Side-chain swaps in a minibinder against an inhibitor I9 domain

The binder covered an extended strand, its flanking loops and one face of a nearby helix on the target, an inhibitor I9 domain-containing protein from Hypocreomycetidae. All structures and binding effects described here were computed, and none were measured.

Target sequence: MHALPILSLTILADALLNPFQFPTVPISTMTDRKKIIYTFDGIEEWQKLNHTVTVIVKEDTGSESWISDRALPPTSHPPPLTLGGIQKLQDLDGVIVKEVVEEK

Starting binder, 79 residues: MSEERRREFYEYIENSELFTEEEKEILLRILREGGKLSKEEFRKLKREAYEVLRNIELVPAEEANEYMSFVVEVFREAQ

Predicted structure:
């Protein structure tokens, strides 16, 4: 756990108090979210990692639930995640993350 | 696996609304035959079971995880 909640509150407060500093903050990097799906290399990886993945996704999205298929192991369709959340998932050996590209 | 534990699995599978009849049949076959198979034969049965049990129906993730947990428990207990 590297993020400090107090630092996050401070950043929010700064944005409200100092609007002239908006252009220099890469806000898009902090708020950009990508639609992804995730699954696991196999059943053993799911057993080892599913709880951790679930916690990461809940904390990143604020959502307590999302949809999944009933594959073995399941493929899950969480709400869009920040780049930081996606990186945390990709850092877990045995978790497969795929970005969903909207093509029409 | 004890006979009492095996009977509990049979009853749960037979009465479950989570599984289609084809899914019930493969799970029951795993429980019946799994202890009689070599490791390689059991691995092949598990692969066969995965094809039957794989399901694209979208459900809340908690339900998918419960389904997965039960399937894993059947495989583990059948060995």
């Amino acid at each position: 756990m590297h993020a400090l909640p107090i630092l996050s509150l401070t950043i929010l407060a700064d944005a409200l108090l100092n609007p002239f500093q908006f252009p220099t903050v890469p806000i898009s990097t902090m708020t950009d979210r990508k639609k992804i799906i995730y699954t696991f290399d196999g059943i053993e990886e799911w057993q080892k990692l599913n709880h951790t993945v679930t916690v990461i996704v809940k904390e990143d999205t604020g959502s307590e639930s999302w949809i999944s298929d009933r594959a073995l192991p399941p493929t899950s369709h969480p709400p869009p995640l920040t780049l930081g959340g996606i990186q945390k998932l990709q850092d877990l050996d045995g978790v497969i993350v795929k970005e969903v590209v909207e093509e029409k | 696996m004890s006979e009492e534990r095996r009977r509990e699995f049979y009853e749960y599978i037979e009465n479950s609304e989570l599984f289609t009849e084809e899914e019930k049949e493969i799970l029951l076959r795993i429980l019946r035959e799994g202890g009689k198979l070599s490791k390689e034969e059991f691995r092949k049965l598990k692969r066969e079971a995965y094809e039957v049990l794989r399901n694209i129906e979208l459900v809340p993730a908690e339900e998918a995880n419960e389904y997965m947990s039960f399937v894993v428990e059947v495989f583990r207990e059948a060995q």

Each candidate was built from, and compared with, the best design so far, called the working design. Residues belong to the binder unless identified as the target's.

1. The candidate changed Pro60 to Phe and Asn65 to Gln. Pro60, on the binder's strand, grazed target Ser65 and Trp66, while helical Asn65 lay against target Trp46 and hydrogen-bonded to it. The pair was predicted to weaken binding greatly. No reliable bound arrangement emerged, so neither swap could be singled out.

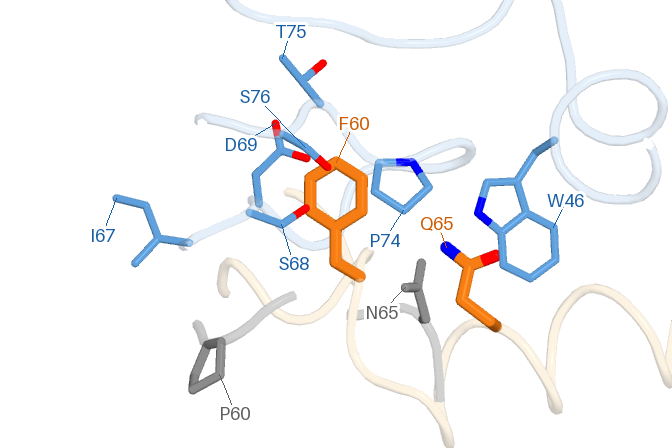
Pro60 to Phe and Asn65 to Gln, overlaid on the earlier pose near target Trp46, Ile67 and Pro74, with old side chains gray, new ones orange and target residues blue. Throughout, dashed lines are the polar contacts of just the one model drawn; a bond that most other predictions lack is treated as absent in the text.

2. Loop residue Glu57, which formed a salt bridge with target Arg70, became Asp. Predicted binding was essentially unchanged, and Glu stayed. The shorter side chain only brushed target Ser68, Asp69 and Arg70, suggesting that the salt bridge contributed little.

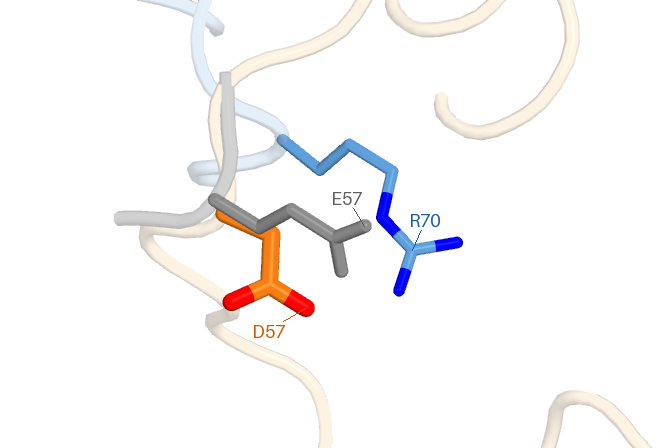
Glu57 to Asp beside target Arg70.

3. Arg54 to Ile was paired with Val59 to Leu. Arg54 rested on target Ala71 from the loop; strand residue Val59 touched target Arg70 and made a backbone hydrogen bond with target Ser68. This candidate was expected to be a much weaker binder. Its placement was too uncertain to read contacts, though losing the strand-favoring valine may have disturbed the pairing.

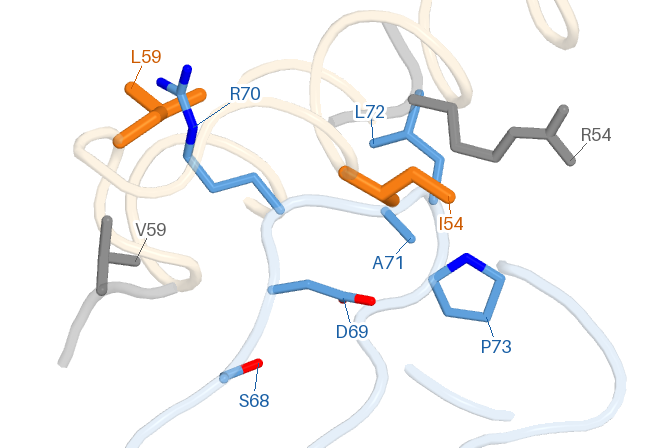
Arg54 to Ile and Val59 to Leu, overlaid on the earlier pose along target Ser68 to Pro73.

4. Arg54, against target Ala71, was changed to Asn. The swap was predicted to strengthen binding and entered the working design. Asn54 kept that contact and hydrogen-bonded to the backbone of target Leu72. New backbone bonds joined Asn55 to target Ala71 and Glu57 to target Arg70, although Val71 left target Leu72. The short amide probably settled the loop against the target's main chain.

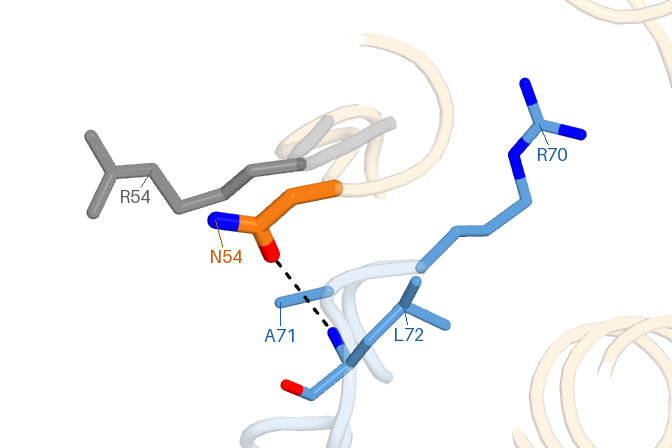
Arg54 to Asn beside target Arg70, Ala71 and Leu72.

5. Asn55 to Glu altered a loop residue that leaned on target Arg70 and made backbone bonds with target Arg70 and Ala71. A weaker binder was expected. Glu55 retained these contacts and added a salt bridge to the arginine, so the contacts did not explain the decline. Asparagine may have suited the loop's shape better.

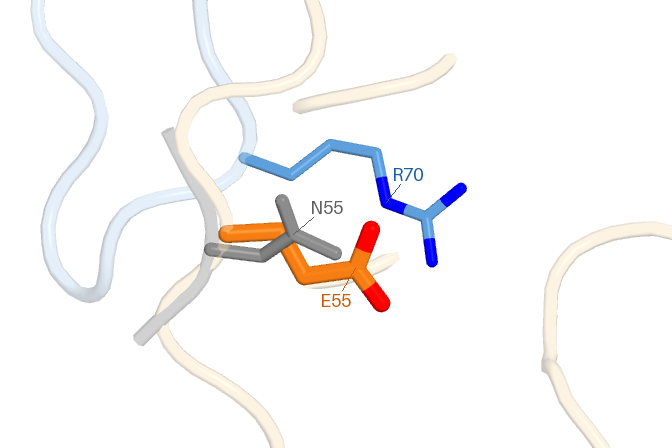
Asn55 to Glu beside target Arg70.

6. Glu62, a helix residue just reaching target Glu64, was swapped to Ser. The prediction showed no clear change in binding, and Glu was retained. Ser62 made no persistent target contact, consistent with a peripheral position.

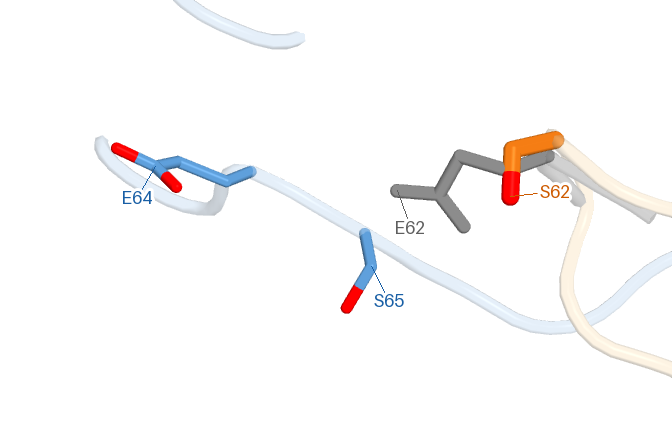
Glu62 to Ser near target Glu64 and Ser65.

7. This candidate combined Phe19 to Trp, Glu62 to Thr and Tyr67 to Asp. Phe19 skimmed target Arg70, Glu62 skimmed target Glu64, and helical Tyr67 lay across target Arg70 and Leu72. Together the swaps were predicted to weaken binding. Trp19 remained marginal, Thr62 lost contact, and Asp67 traded ring packing for a salt bridge with target Arg70. Asn54 and Asn55 also lost hydrogen bonds. Removing the ring was a plausible cause, but was not tested alone.

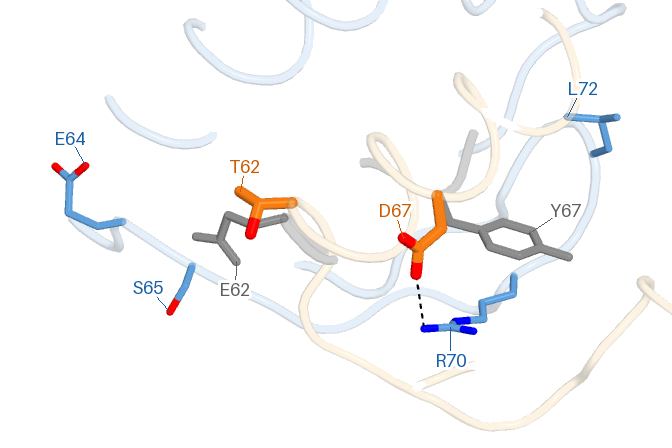
Tyr67 to Asp and Glu62 to Thr with target Glu64, Ser65, Arg70 and Leu72.

8. Asn54, which touched target Ala71 and bonded to the target's Leu72 backbone, became Phe. The candidate was expected to be a weaker binder. The ring still met target Ala71 but could not supply the hydrogen bond. The backbone bonds gained in candidate 4 disappeared, as did Glu57's salt bridge. Extra packing by Leu58 and Met68 apparently could not compensate.

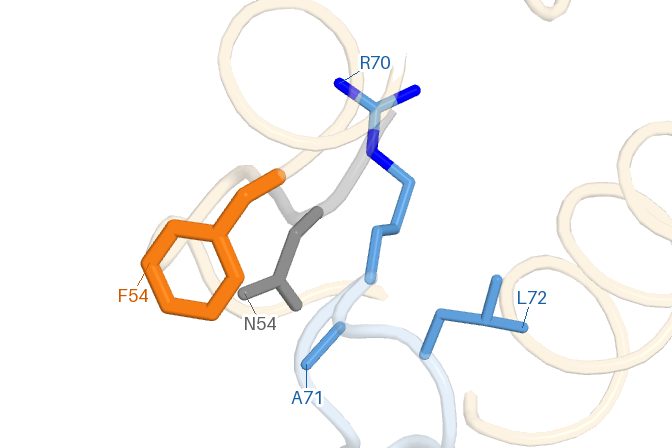
Asn54 to Phe beside target Arg70, Ala71 and Leu72.

9. Asn55 to Gln lengthened the residue that rested on target Arg70 and paired with the target backbone at Arg70 and Ala71. This was predicted to weaken binding. Of those contacts, Gln55 kept only the backbone bond to Arg70. Since Glu had also fared worse, the loop seemed to prefer the shorter side chain, whatever the charge.

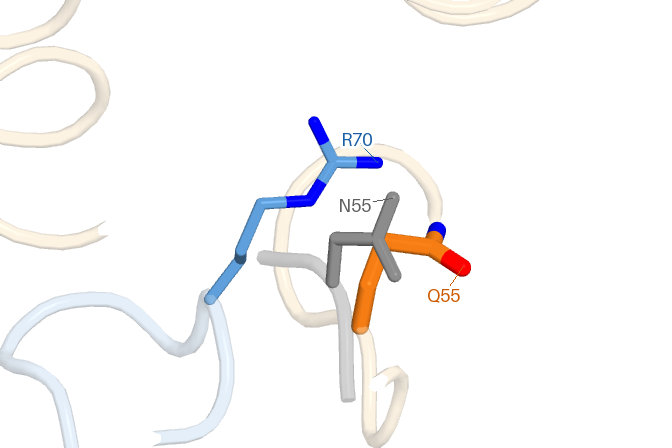
Asn55 to Gln beside target Arg70.

10. Glu57 to Leu came with Leu58 to Ile. Glu57 held target Arg70 through a backbone bond and a salt bridge, and strand residue Leu58 covered target Ile67 and Asp69. A far weaker binder was expected. Ile58 kept its partners, but Leu57 made only glancing contact, and both Asn54 and Tyr67 lost hold of target Leu72. Either swap could have shifted the loop.

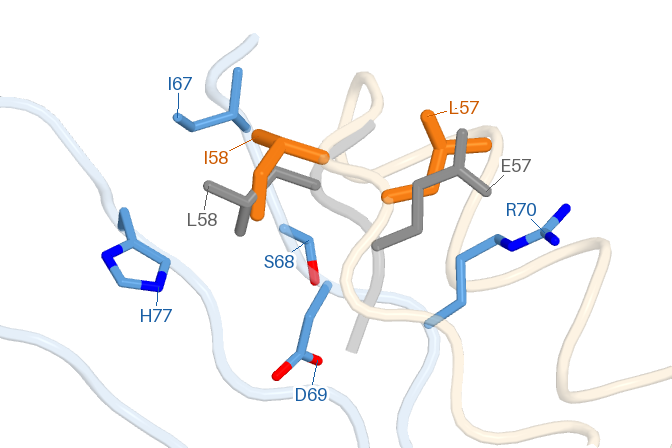
Glu57 to Leu and Leu58 to Ile along target Ile67 to Arg70.

11. Ala61 to Gln and Met68 to Ala both altered the binder's final helix. Ala61 touched target Trp66 and bonded to it backbone to backbone; Met68 spanned target Ile43, Trp46, Leu72, Pro73 and Pro74. The pair was predicted to strengthen binding and was carried forward. Gln61 added hydrogen bonds to target Ser65 and the Trp66 backbone. Ala68 touched only target Trp46 and Pro74, while Val71 regained target Leu72 and Val72 regained target Ile43. The new bonds, a better-seated helix, or both may have helped.

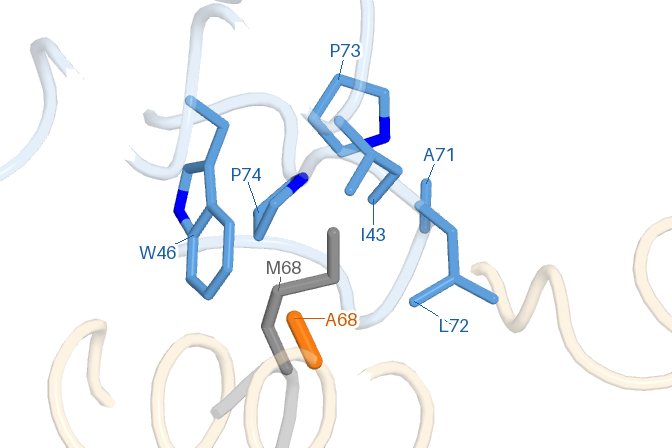
Met68 to Ala among target Ile43, Trp46, Leu72, Pro73 and Pro74.

12. Ile56, a loop residue in faint contact with target Asp69, was swapped to Pro. Binding was predicted to weaken sharply, and no dependable complex was modelled. Proline restricts the backbone and lacks an amide hydrogen, so it probably distorted the loop between its hydrogen-bonding neighbors.

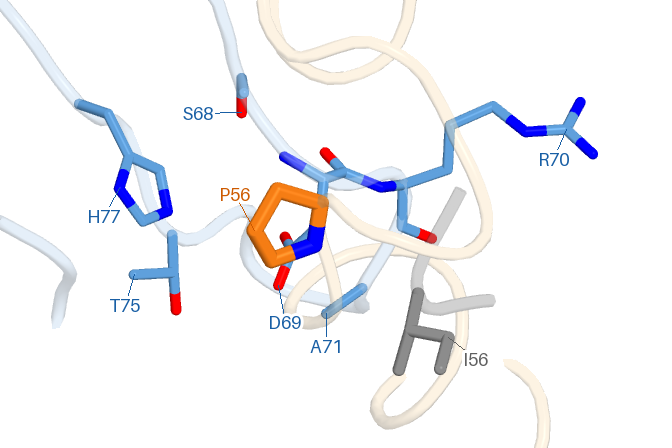
Ile56 to Pro, overlaid on the earlier pose near target Asp69, Arg70 and Ala71.

13. Phe19 to Ile, in an earlier loop, accompanied Lys24 to Arg, in the second helix. Neither old residue now touched the target consistently. Expected to be a stronger binder, this candidate became the working design. Ile19 just brushed target Arg70, Arg24 made no lasting contact, and Leu18 lost its backbone hydrogen bond to target Arg70. These contacts did not account for the gain.

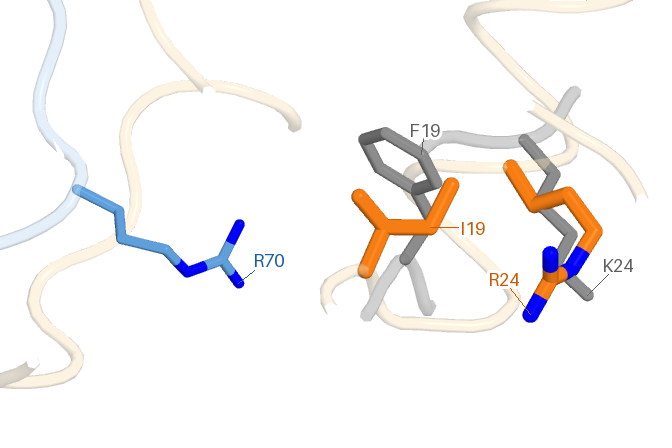
Phe19 to Ile and Lys24 to Arg, with target Arg70.

14. Ile56 to Pro was tried on the updated design, where Ile56 still grazed target Asp69. The result was expected to be a much weaker binder. As in candidate 12, no trustworthy pose appeared, supporting a backbone constraint here.

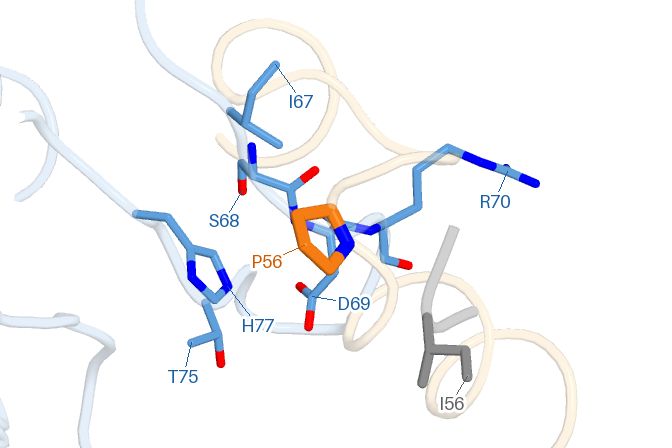
Ile56 to Pro, overlaid on the earlier pose along target Ile67 to Arg70.

15. The swaps were Glu14 to Asp, Leu28 to Arg and Glu57 to Gln. The first two positions, both helical, had no regular target contact; Glu57 made its backbone bond and salt bridge with target Arg70. The set was predicted to strengthen binding, and all were kept. Gln57 preserved the backbone bond and replaced the salt bridge with a hydrogen bond, while Asp14 and Arg28 stayed off the interface. Charge at 57 seemed dispensable, although no single swap could take the credit.

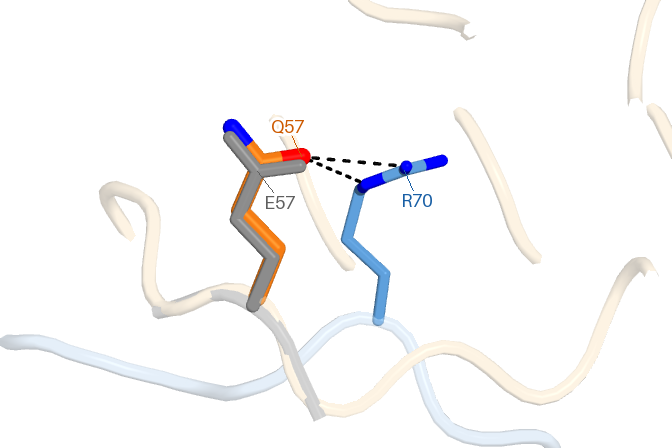
Glu57 to Gln beside target Arg70.

16. Asn54 to Arg was combined with Val72 to Leu. Asn54 engaged target Ala71 and the Leu72 backbone, and helical Val72 sat on target Ile43. Considerably weaker binding was predicted. The binder's Leu72 extended to target Trp46 and Gln47, but Arg54 lost contact, and Asn55 and Gln57 lost backbone bonds. Reversing candidate 4 likely contributed, and the bulkier leucine may also have displaced the helix.

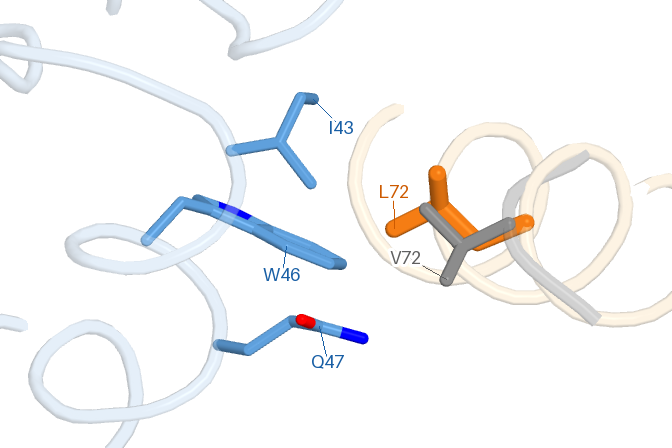
Val72 to Leu against target Ile43, Trp46 and Gln47.

17. Leu18 to Phe was paired with Pro60 to Ile. Leu18 rested on target Arg70, and Pro60 lightly touched target Ser65, Trp66 and Ile67. This candidate was expected to be a far weaker binder. Phe18 exchanged packing for a backbone bond to target Arg70, and Ile60 remained marginal. Gln61 gained a bond to the target's Glu64 backbone, but it and Glu62 lost theirs to target Ser65. As in candidate 1, proline may have been needed to orient the following helix, though it was never replaced alone.

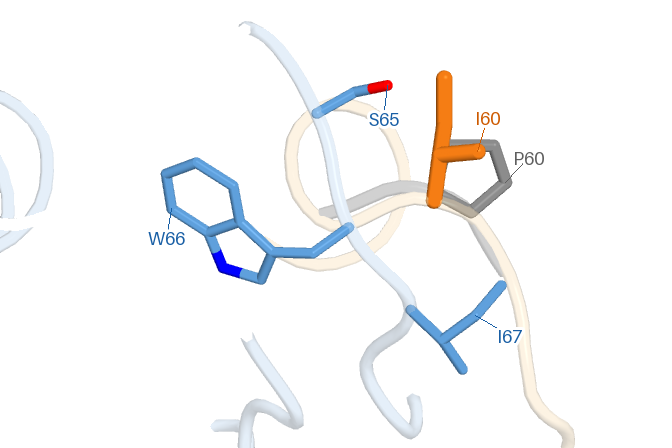
Pro60 to Ile beside target Ser65, Trp66 and Ile67.

Candidate 15 was the best overall, with a confidently modelled interface and much stronger predicted binding than the start. It carried Asp14, Ile19, Arg24, Arg28, Asn54, Gln57, Gln61 and Ala68.

Final sequence: MSEERRREFYEYIDNSELITEEEREILRRILREGGKLSKEEFRKLKREAYEVLNNIQLVPQEEANEYASFVVEVFREAQ

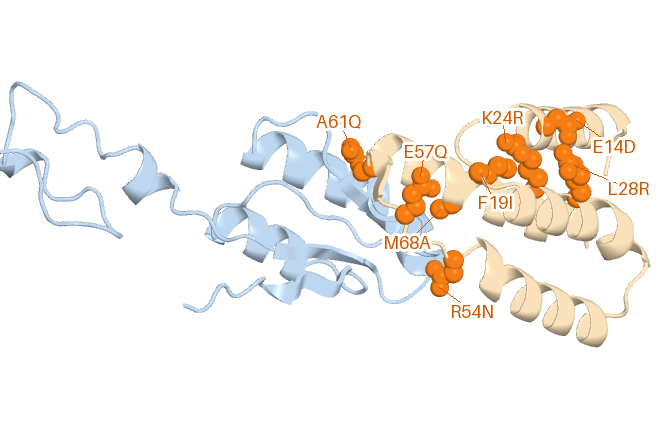
The final complex, with the target pale blue, the binder pale orange and side chains that differ from the start as orange spheres.

The predictions favored a binder that followed the target's backbone from Trp66 to Leu72, hydrogen-bonding through positions 54, 55, 57, 59 and 61. Short amides suited 54 and 55, and the best design had polar, uncharged Gln at 57 and 61. It also kept hydrophobic Leu58 and Val59 on the strand, Tyr50, Tyr67 and Val71 around target Leu72, and Asn65 bonded to target Trp46 and Asn50. Small Ala68 and Val72 sufficed against target Trp46, Pro74 and Ile43.

The predictions disfavored proline at 56, Arg or Phe at 54 and longer side chains at 55. Replacing Pro60, Val59 or Tyr67 also fared poorly, though only in combination with other swaps. Although Glu23 formed a salt bridge with target Arg70 in the final model, neither candidate that placed a new acid at 55 or 67 improved predicted binding, so preserving the loop's shape and backbone pairing appeared to matter more than matching that charge.